The starting design is a 118-residue nanobody (VHH) that finds no reliable position on its target, a DUF7352 domain-containing protein from an unclassified Caudoviricetes virus. All structures and binding effects here are model predictions, and experiments might show otherwise. Residues are numbered sequentially along each chain, not by an antibody scheme.

Target sequence, possibly one domain of the protein: MITIWKYTVPVTDSTGFIVKDAKLICVLSAALTPNTDPRKHEIDIWVVVDRSQITEPLTVPIEIRGTGNPLFEVGDFIGTVRDGDFLVWHVFTGADFKGWKVANYG

Starting nanobody: QVQLVQSGGGLVQAGGSLRLSCAASVRRFSSLSFGWYRQAPGKQRELVADIDRDGSTDYADSGKGRFTISRDNAKNTVYLQMNRLKPEDTAVYYCHAFGPDNGEDSAWGQGTQVTVSS

This is the structural model for those sequences.
């Protein structure tokens, strides 16, 4: 009962999502959310969950940084995404949310 | 917004059978996956069975061989056939819908009581 779920977050310095109704196993990757509105800047983040286990809701903190911006207060690196021709976002977990890039099925 | 309406629970003797139904009020039924969960008094809600969009199924050990999940895309309904019921199967049963965008596709049914007398 292991599967992949997707969450969408806005492009902001600090954001996050809540994993509920399943156990978070690991964080996979990030990509720009497809959108027809050019003013919407959002990022999709994929995670692996175990639906056979319902744990307490878990907030997954997300930190997003543009190229050239100061880099501090970040955790695990998730990915780098291009946002049109000129914007590039680097996506991390929060500083205290490390060790989630390695799958732990047990 | 997915809305789920459950029916088919009740009181049954041990060794008996029940079929639970979960009707969805959406046009996107065939794009969703579903699960049946149960929660006994004083216990956490646990997954019993699930069914993917393509009809693939999986079962928790507690109901494996006795419970069958199925879906009827024409009726927008998911079923749980429960056979050889035991007193430890007594719980409130919930259906849960989920899809590729969990934040927008997730929904719970209202719950239905199943009581198995010894």
């Amino acid at each position: 009962m292991i599967t992949i779920w997707k969450y969408t977050v806005p492009v902001t310095d600090s954001t996050g999502f809540i994993v509920k109704d399943a156990k978070l196993i690991c964080v996979l990757s990030a990509a720009l959310t497809p959108n027809t509105d050019p003013r919407k800047h959002e990022i999709d983040i994929w995670v692996v969950v175990d639906r056979s286990q319902i744990t307490e809701p878990l907030t997954v903190p997300i930190e997003i940084r543009g190229t050239g911006n100061p880099l501090f207060e970040v955790g695990d690196f998730i990915g780098t995404v291009r946002d049109g021709d000129f914007l590039v976002w680097h996506v991390f977990t929060g500083a205290d949310f490390k060790g989630w890039k390695v799958a732990n099925y047990g | 917004q997915v809305q789920l309406v459950q029916s088919g629970g009740g009181l049954v003797q041990a060794g008996g059978s029940l079929r639970l139904s979960c009707a969805a009020s959406v046009r996107r039924f065939s794009s969703l996956s579903f699960g049946w969960y149960r929660q006994a008094p004083g216990k956490q809600r646990e997954l019993v069975a699930d069914i993917d969009r393509d009809g693939s199924t999986d079962y928790a050990d507690s109901g494996k061989g006795r419970f069958t999940i199925s879906r009827d895309n024409a009726k927008n309904t998911v079923y749980l056939q429960m056979n050889r019921l035991k007193p430890e199967d007594t719980a409130v049963y919930y259906c849960h819908a989920f899809g590729p965008d969990n934040g927008e596709d997730s929904a719970w049914g209202q719950g239905t009581q199943v009581t198995v007398s010894s």

Trial 1 pairs Asp101Leu with Ser106Gly in the binder's CDR3, and computed binding goes down. Both replacements remove polar side chains, but neither design docks convincingly, so contacts cannot explain the decline. The starting design remains the incumbent, the best so far.

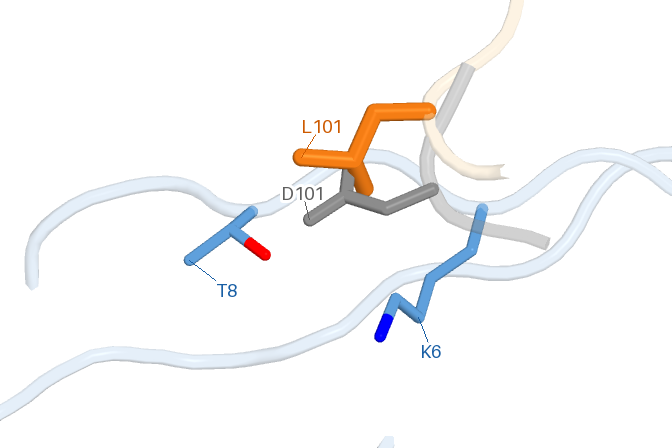
Asp101Leu near target Lys6 and Thr8; in close-ups the old side chain is gray, the new one orange and target residues blue. Each close-up shows one of several predicted models, with close polar atoms joined by dashes; the text goes by what most predictions agree on, which may be fewer bonds.

Trial 2 combines Tyr59Phe in CDR2 with Phe98Pro in CDR3 and ranks worse. One removes a hydroxyl, while the other trades an aromatic side chain for a backbone constraint. With no dependable pose before or after, the cause is unclear, and both are dropped.

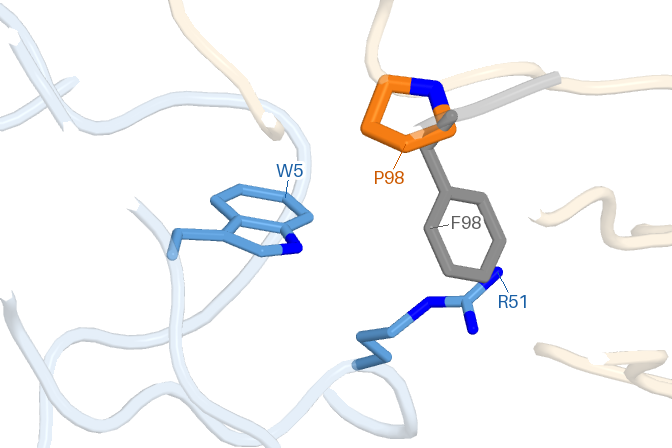
Phe98Pro with target Trp5 and Arg51.

In trial 3, Tyr59Leu leaves predicted binding essentially unchanged and is not kept. The binder still has no settled placement, so losing the ring says little about what the target prefers.

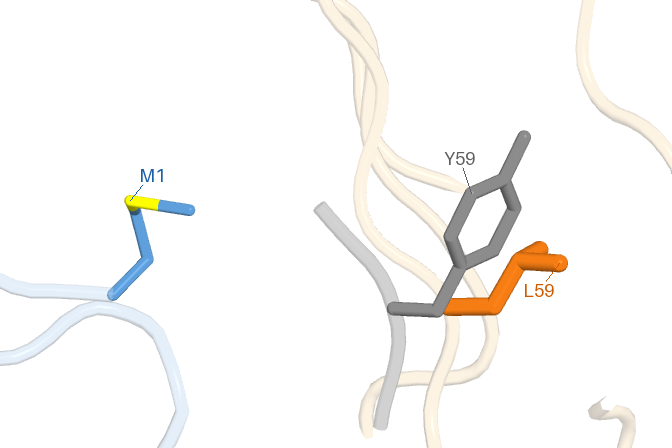
Tyr59Leu with target Met1.

Trial 4 makes Asp52Ser in CDR2, and the variant scores above the incumbent and succeeds it. The binder now takes up a defined pose, although its Ser52 makes no lasting contact with the target. Removing a negative charge may help indirectly, perhaps by altering the loop's conformation.

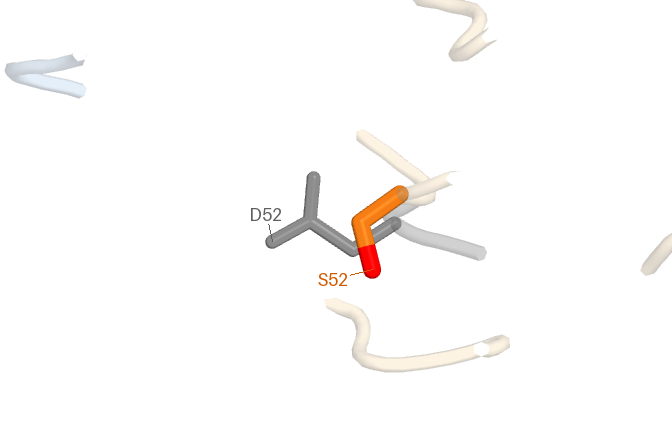
Asp52Ser, with no target residue close enough to draw.

Trial 5 introduces Ser33Asp in CDR1 and Gly103Pro in CDR3; predicted binding is improved, and both are carried forward. Position 33 has no consistent target contact either way. Gly103 only grazes target Tyr7, whereas Pro103 packs against target Trp5 and Tyr7. Elsewhere, binder His96 gains a hydrogen bond to target Asp21, Pro100 forms a backbone-to-backbone hydrogen bond with target Lys6, and Glu104 settles against Tyr7, while binder Asn102 leaves Trp5. Proline stiffens a loop and sits well on aromatic rings, which could account for the rearrangement, but neither replacement is tested alone.

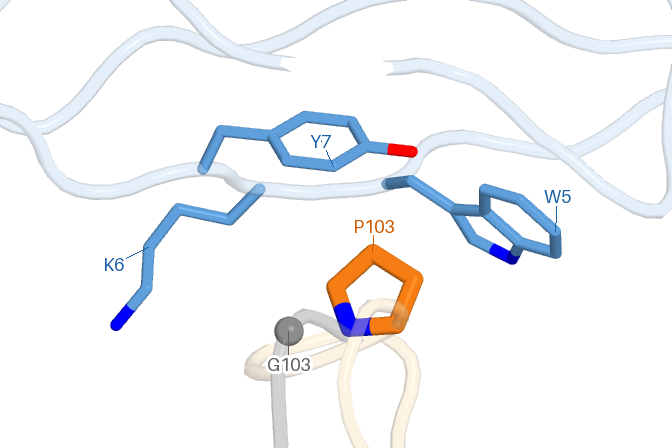
Gly103Pro with target Trp5, Lys6 and Tyr7, the two designs superposed.

With Phe34Asp in CDR1 and Pro100Tyr in CDR3, trial 6 ranks far worse and is discarded. In the incumbent, Phe34 just brushes target Arg51 and Pro100 bonds to the backbone of target Lys6; the variant has no reliable pose. Position 34 usually points into a nanobody's core, where a charge is costly, and tyrosine could reshape the loop at the target's strand. Either might be responsible.

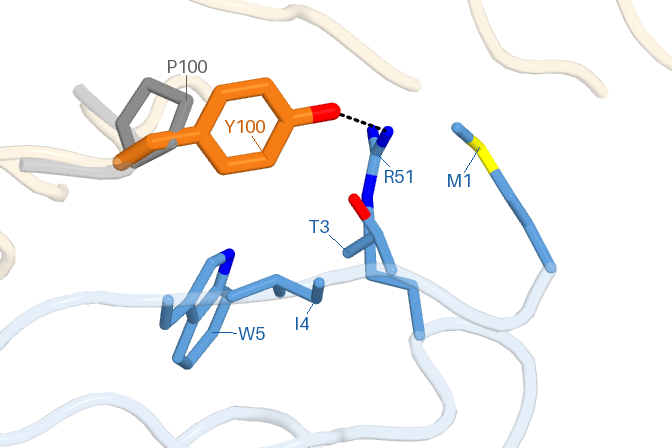
Pro100Tyr with target Met1, Thr3, Ile4, Trp5 and Arg51.

Trial 7 tests Glu104Trp in CDR3, and computed binding goes down sharply. Glu104 lies against target Tyr7, but with tryptophan the binder no longer docks convincingly. The bulky ring may not fit, or the charge may be needed, so glutamate stays.

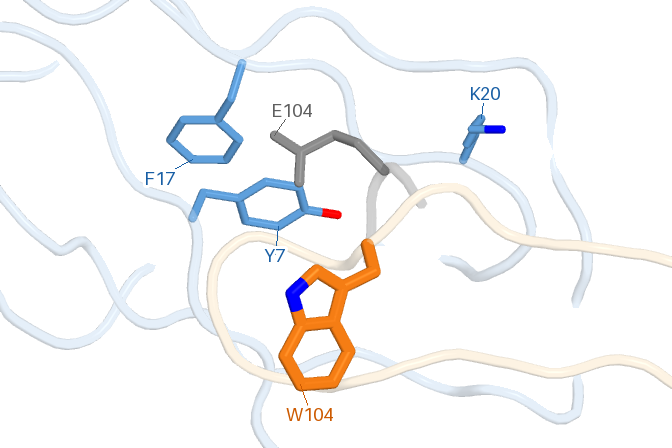
Glu104Trp with target Tyr7, Phe17 and Lys20, the variant laid onto the incumbent's pose.

Asp58His, in trial 8, scores about level with the incumbent and is not adopted. This CDR2 position goes from glancing contact with target Met1 to packing against it, so closer contact there does not by itself ensure a predicted gain.

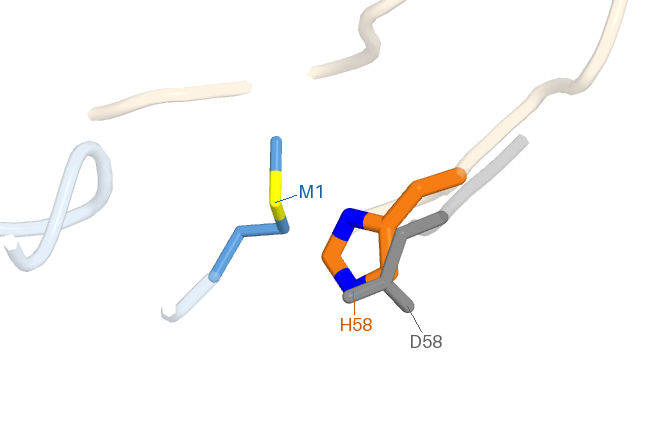
Asp58His with target Met1.

Trial 9 joins Asp58Met to Phe98Val and ranks better, giving a new incumbent. Met58 packs on target Met1, a nonpolar pairing that plausibly suits it more than aspartate does. Phe98 rests on target Trp5 and Arg51, while the smaller Val98 keeps only Trp5, and binder Pro103 now reaches target Lys6 as well. Less bulk may let CDR3 settle closer to the strand. Histidine at 58 also packs on Met1 without benefit, so that contact alone is unlikely to explain the gain, and the credit cannot be divided.

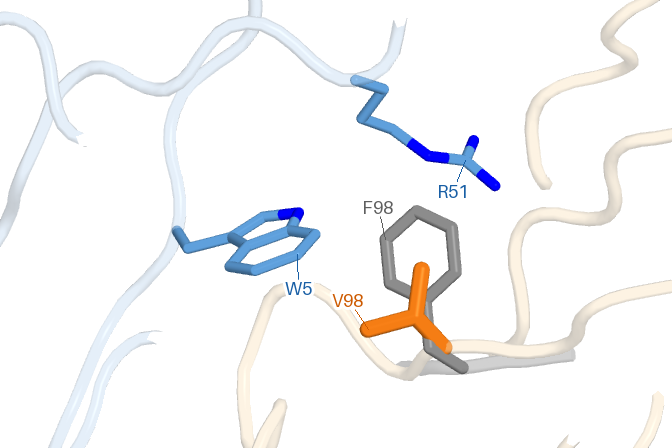
Phe98Val with target Trp5 and Arg51.

In trial 10, Asp33Ala and Ser106Glu together leave predicted binding greatly reduced, and neither is kept. Binder Asp33 has only a faint contact with target Arg51, while Ser106 hydrogen-bonds to target Asp21. The variant loses its defined pose, possibly because glutamate brings a negative charge up to that aspartate.

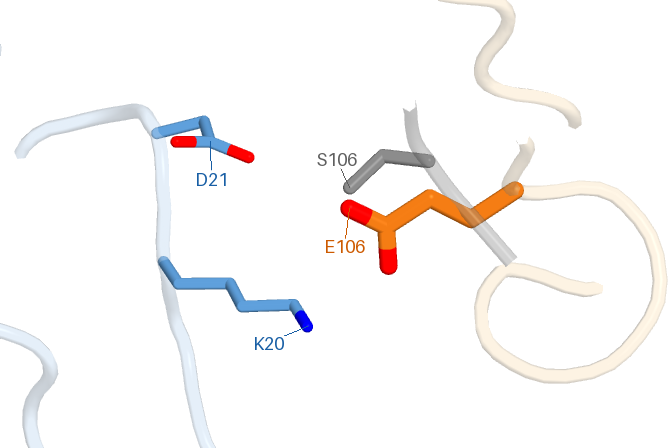
Ser106Glu with target Lys20 and Asp21.

Trial 11 applies Asp50Ser in CDR2 and Asn102Glu in CDR3, and scores far below the incumbent. Asp50 packs on target Met1 and forms a salt bridge with target Arg51, whereas Asn102 merely skims target Lys6. No trustworthy pose remains. Loss of the salt bridge is the likelier cause, though the pairing leaves this unproven, and both replacements are rejected.

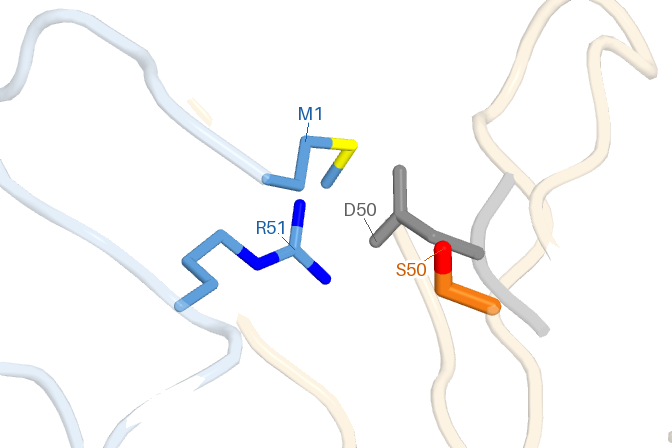
Asp50Ser with target Met1 and Arg51.

Trial 12 makes Ser106Glu alone, which is expected to hurt binding severely. The pose again becomes unreliable, so this replacement is enough to account for trial 10, and the effect of Asp33Ala remains unknown. Serine can donate a hydrogen bond to target Asp21; the longer glutamate ordinarily cannot and probably repels it. Ser106 stays.

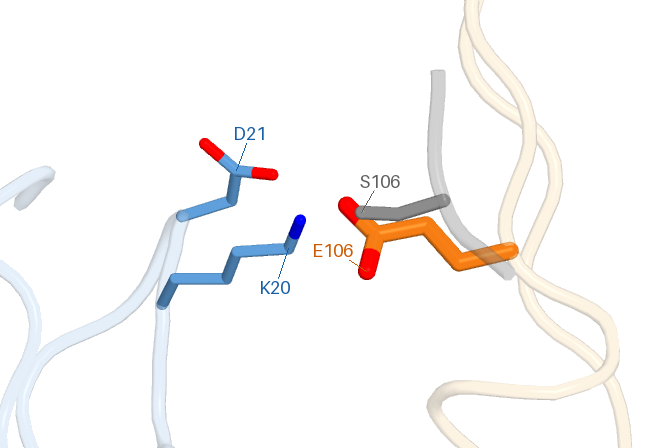
Ser106Glu as a single replacement, with target Lys20 and Asp21.

Trial 13 combines Val98Ile and Asp101Glu in CDR3, with predicted binding about unchanged. Isoleucine packs on target Trp5 as valine does. Glu101 keeps the packing of Asp101 against target Lys6 and adds a salt bridge to it. An exposed ion pair may gain little over interactions with water, or the two replacements may offset each other. The incumbent stands.

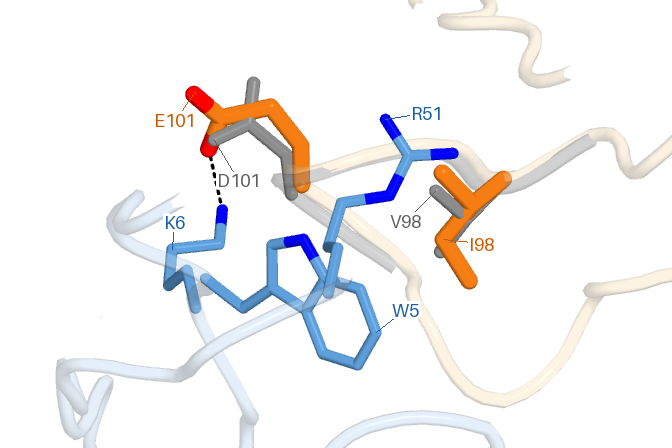
Val98Ile and Asp101Glu with target Trp5, Lys6 and Arg51.

For Asp105Glu in trial 14, computed binding hardly moves, and the replacement is set aside. Neither side chain at this CDR3 position engages the target consistently, which fits its tolerance of a slightly longer acid.

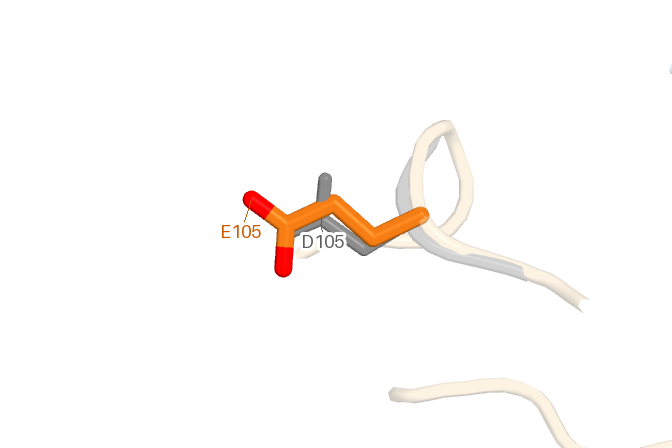
Asp105Glu, with no target residue near enough to show.

Trial 15 couples Glu104Asp with Asp105Glu and ranks far worse, so both are discarded. The incumbent's Glu104 packs on target Tyr7, while the variant has no dependable placement. Because Asp105Glu alone is neutral, suspicion falls on Glu104Asp or on the combination. Aspartate keeps the charge but is shorter; taken with the tryptophan result, this suggests that length and shape matter at position 104.

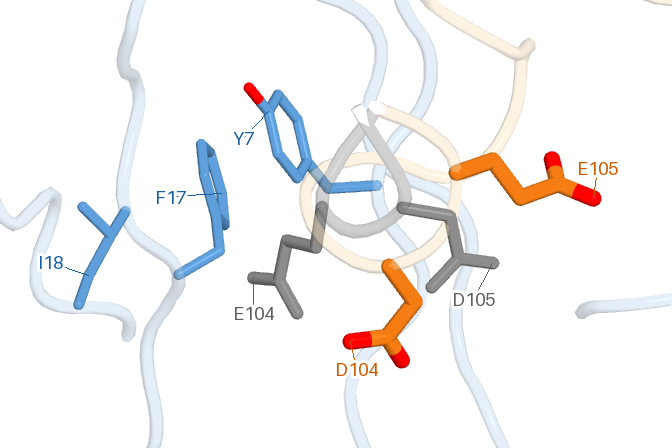
Glu104Asp and Asp105Glu with target Tyr7, Phe17 and Ile18, the variant laid onto the incumbent's pose.

In trial 16, Gly99Asn in CDR3 makes computed binding go up, and it is kept. Neither residue holds a contact with the target, so contacts do not explain the gain. Asparagine may restrict the loop next to Pro100, whose backbone pairs with target Lys6.

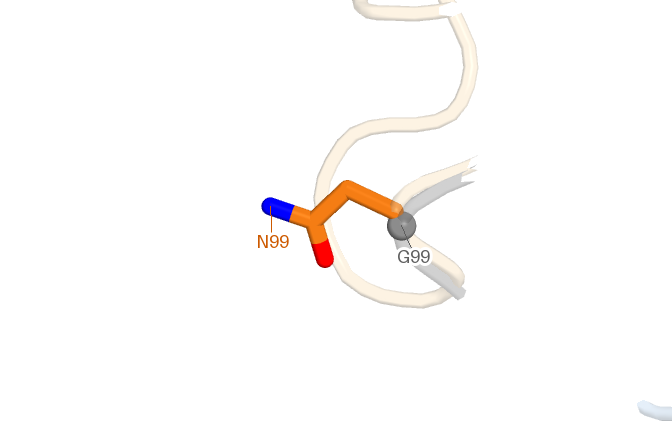
Gly99Asn, with no target residue within drawing range.

This last variant is the best overall. It carries Ser33Asp, Asp52Ser, Asp58Met, Phe98Val, Gly99Asn and Gly103Pro, ranks far better than the start in predicted binding, and has a confidently modelled interface.

Final nanobody: QVQLVQSGGGLVQAGGSLRLSCAASVRRFSSLDFGWYRQAPGKQRELVADISRDGSTMYADSGKGRFTISRDNAKNTVYLQMNRLKPEDTAVYYCHAVNPDNPEDSAWGQGTQVTVSS

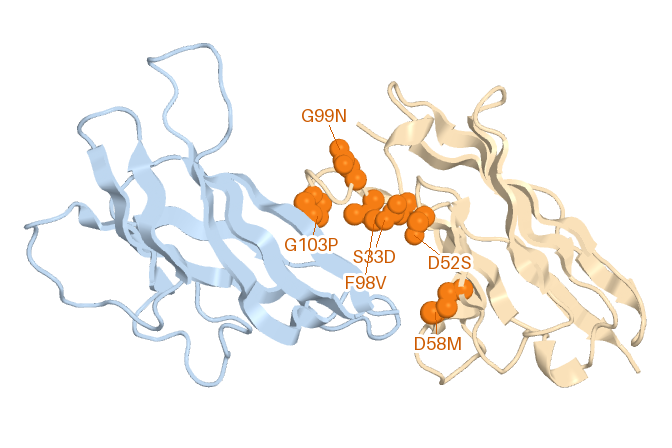
The final complex, with the target pale blue, the binder pale orange and side chains that differ from the start as orange spheres.

Along the target's Trp5–Tyr7 strand, the predictions favor a CDR3 with compact nonpolar side chains. Binder Val98, or apparently isoleucine, packs on Trp5, and Pro103 lies across Trp5, Lys6 and Tyr7. Binder Pro100 supplies a backbone hydrogen bond to Lys6, and Asp101 packs against it, with no evident benefit from adding a salt bridge.

At the target's loops, the predictions favor matched polar groups bordered by packing. Target Asp21 takes hydrogen bonds from binder His96, Ser106 and Trp108, and target Arg51 pairs with the acidic Asp50 and hydrogen-bonds to His96. Binder Met58 and Asp50 cover target Met1. The framework also takes part, though it is never varied: Tyr37 bonds to the backbone of target Arg51, Tyr37, Arg45 and Trp108 pack on target Ile54, and Leu47 rests on target Ser52.

The predictions disfavor glutamate at binder position 106, facing Asp21, and tryptophan or probably aspartate at 104, even though Glu104 is not among the final design's main contacts. On the weaker evidence of paired replacements, they also argue for retaining Phe34, Asp50 and Pro100. Finally, they favor serine at binder position 52 and asparagine at 99, which improve computed binding without any steady contact with the target.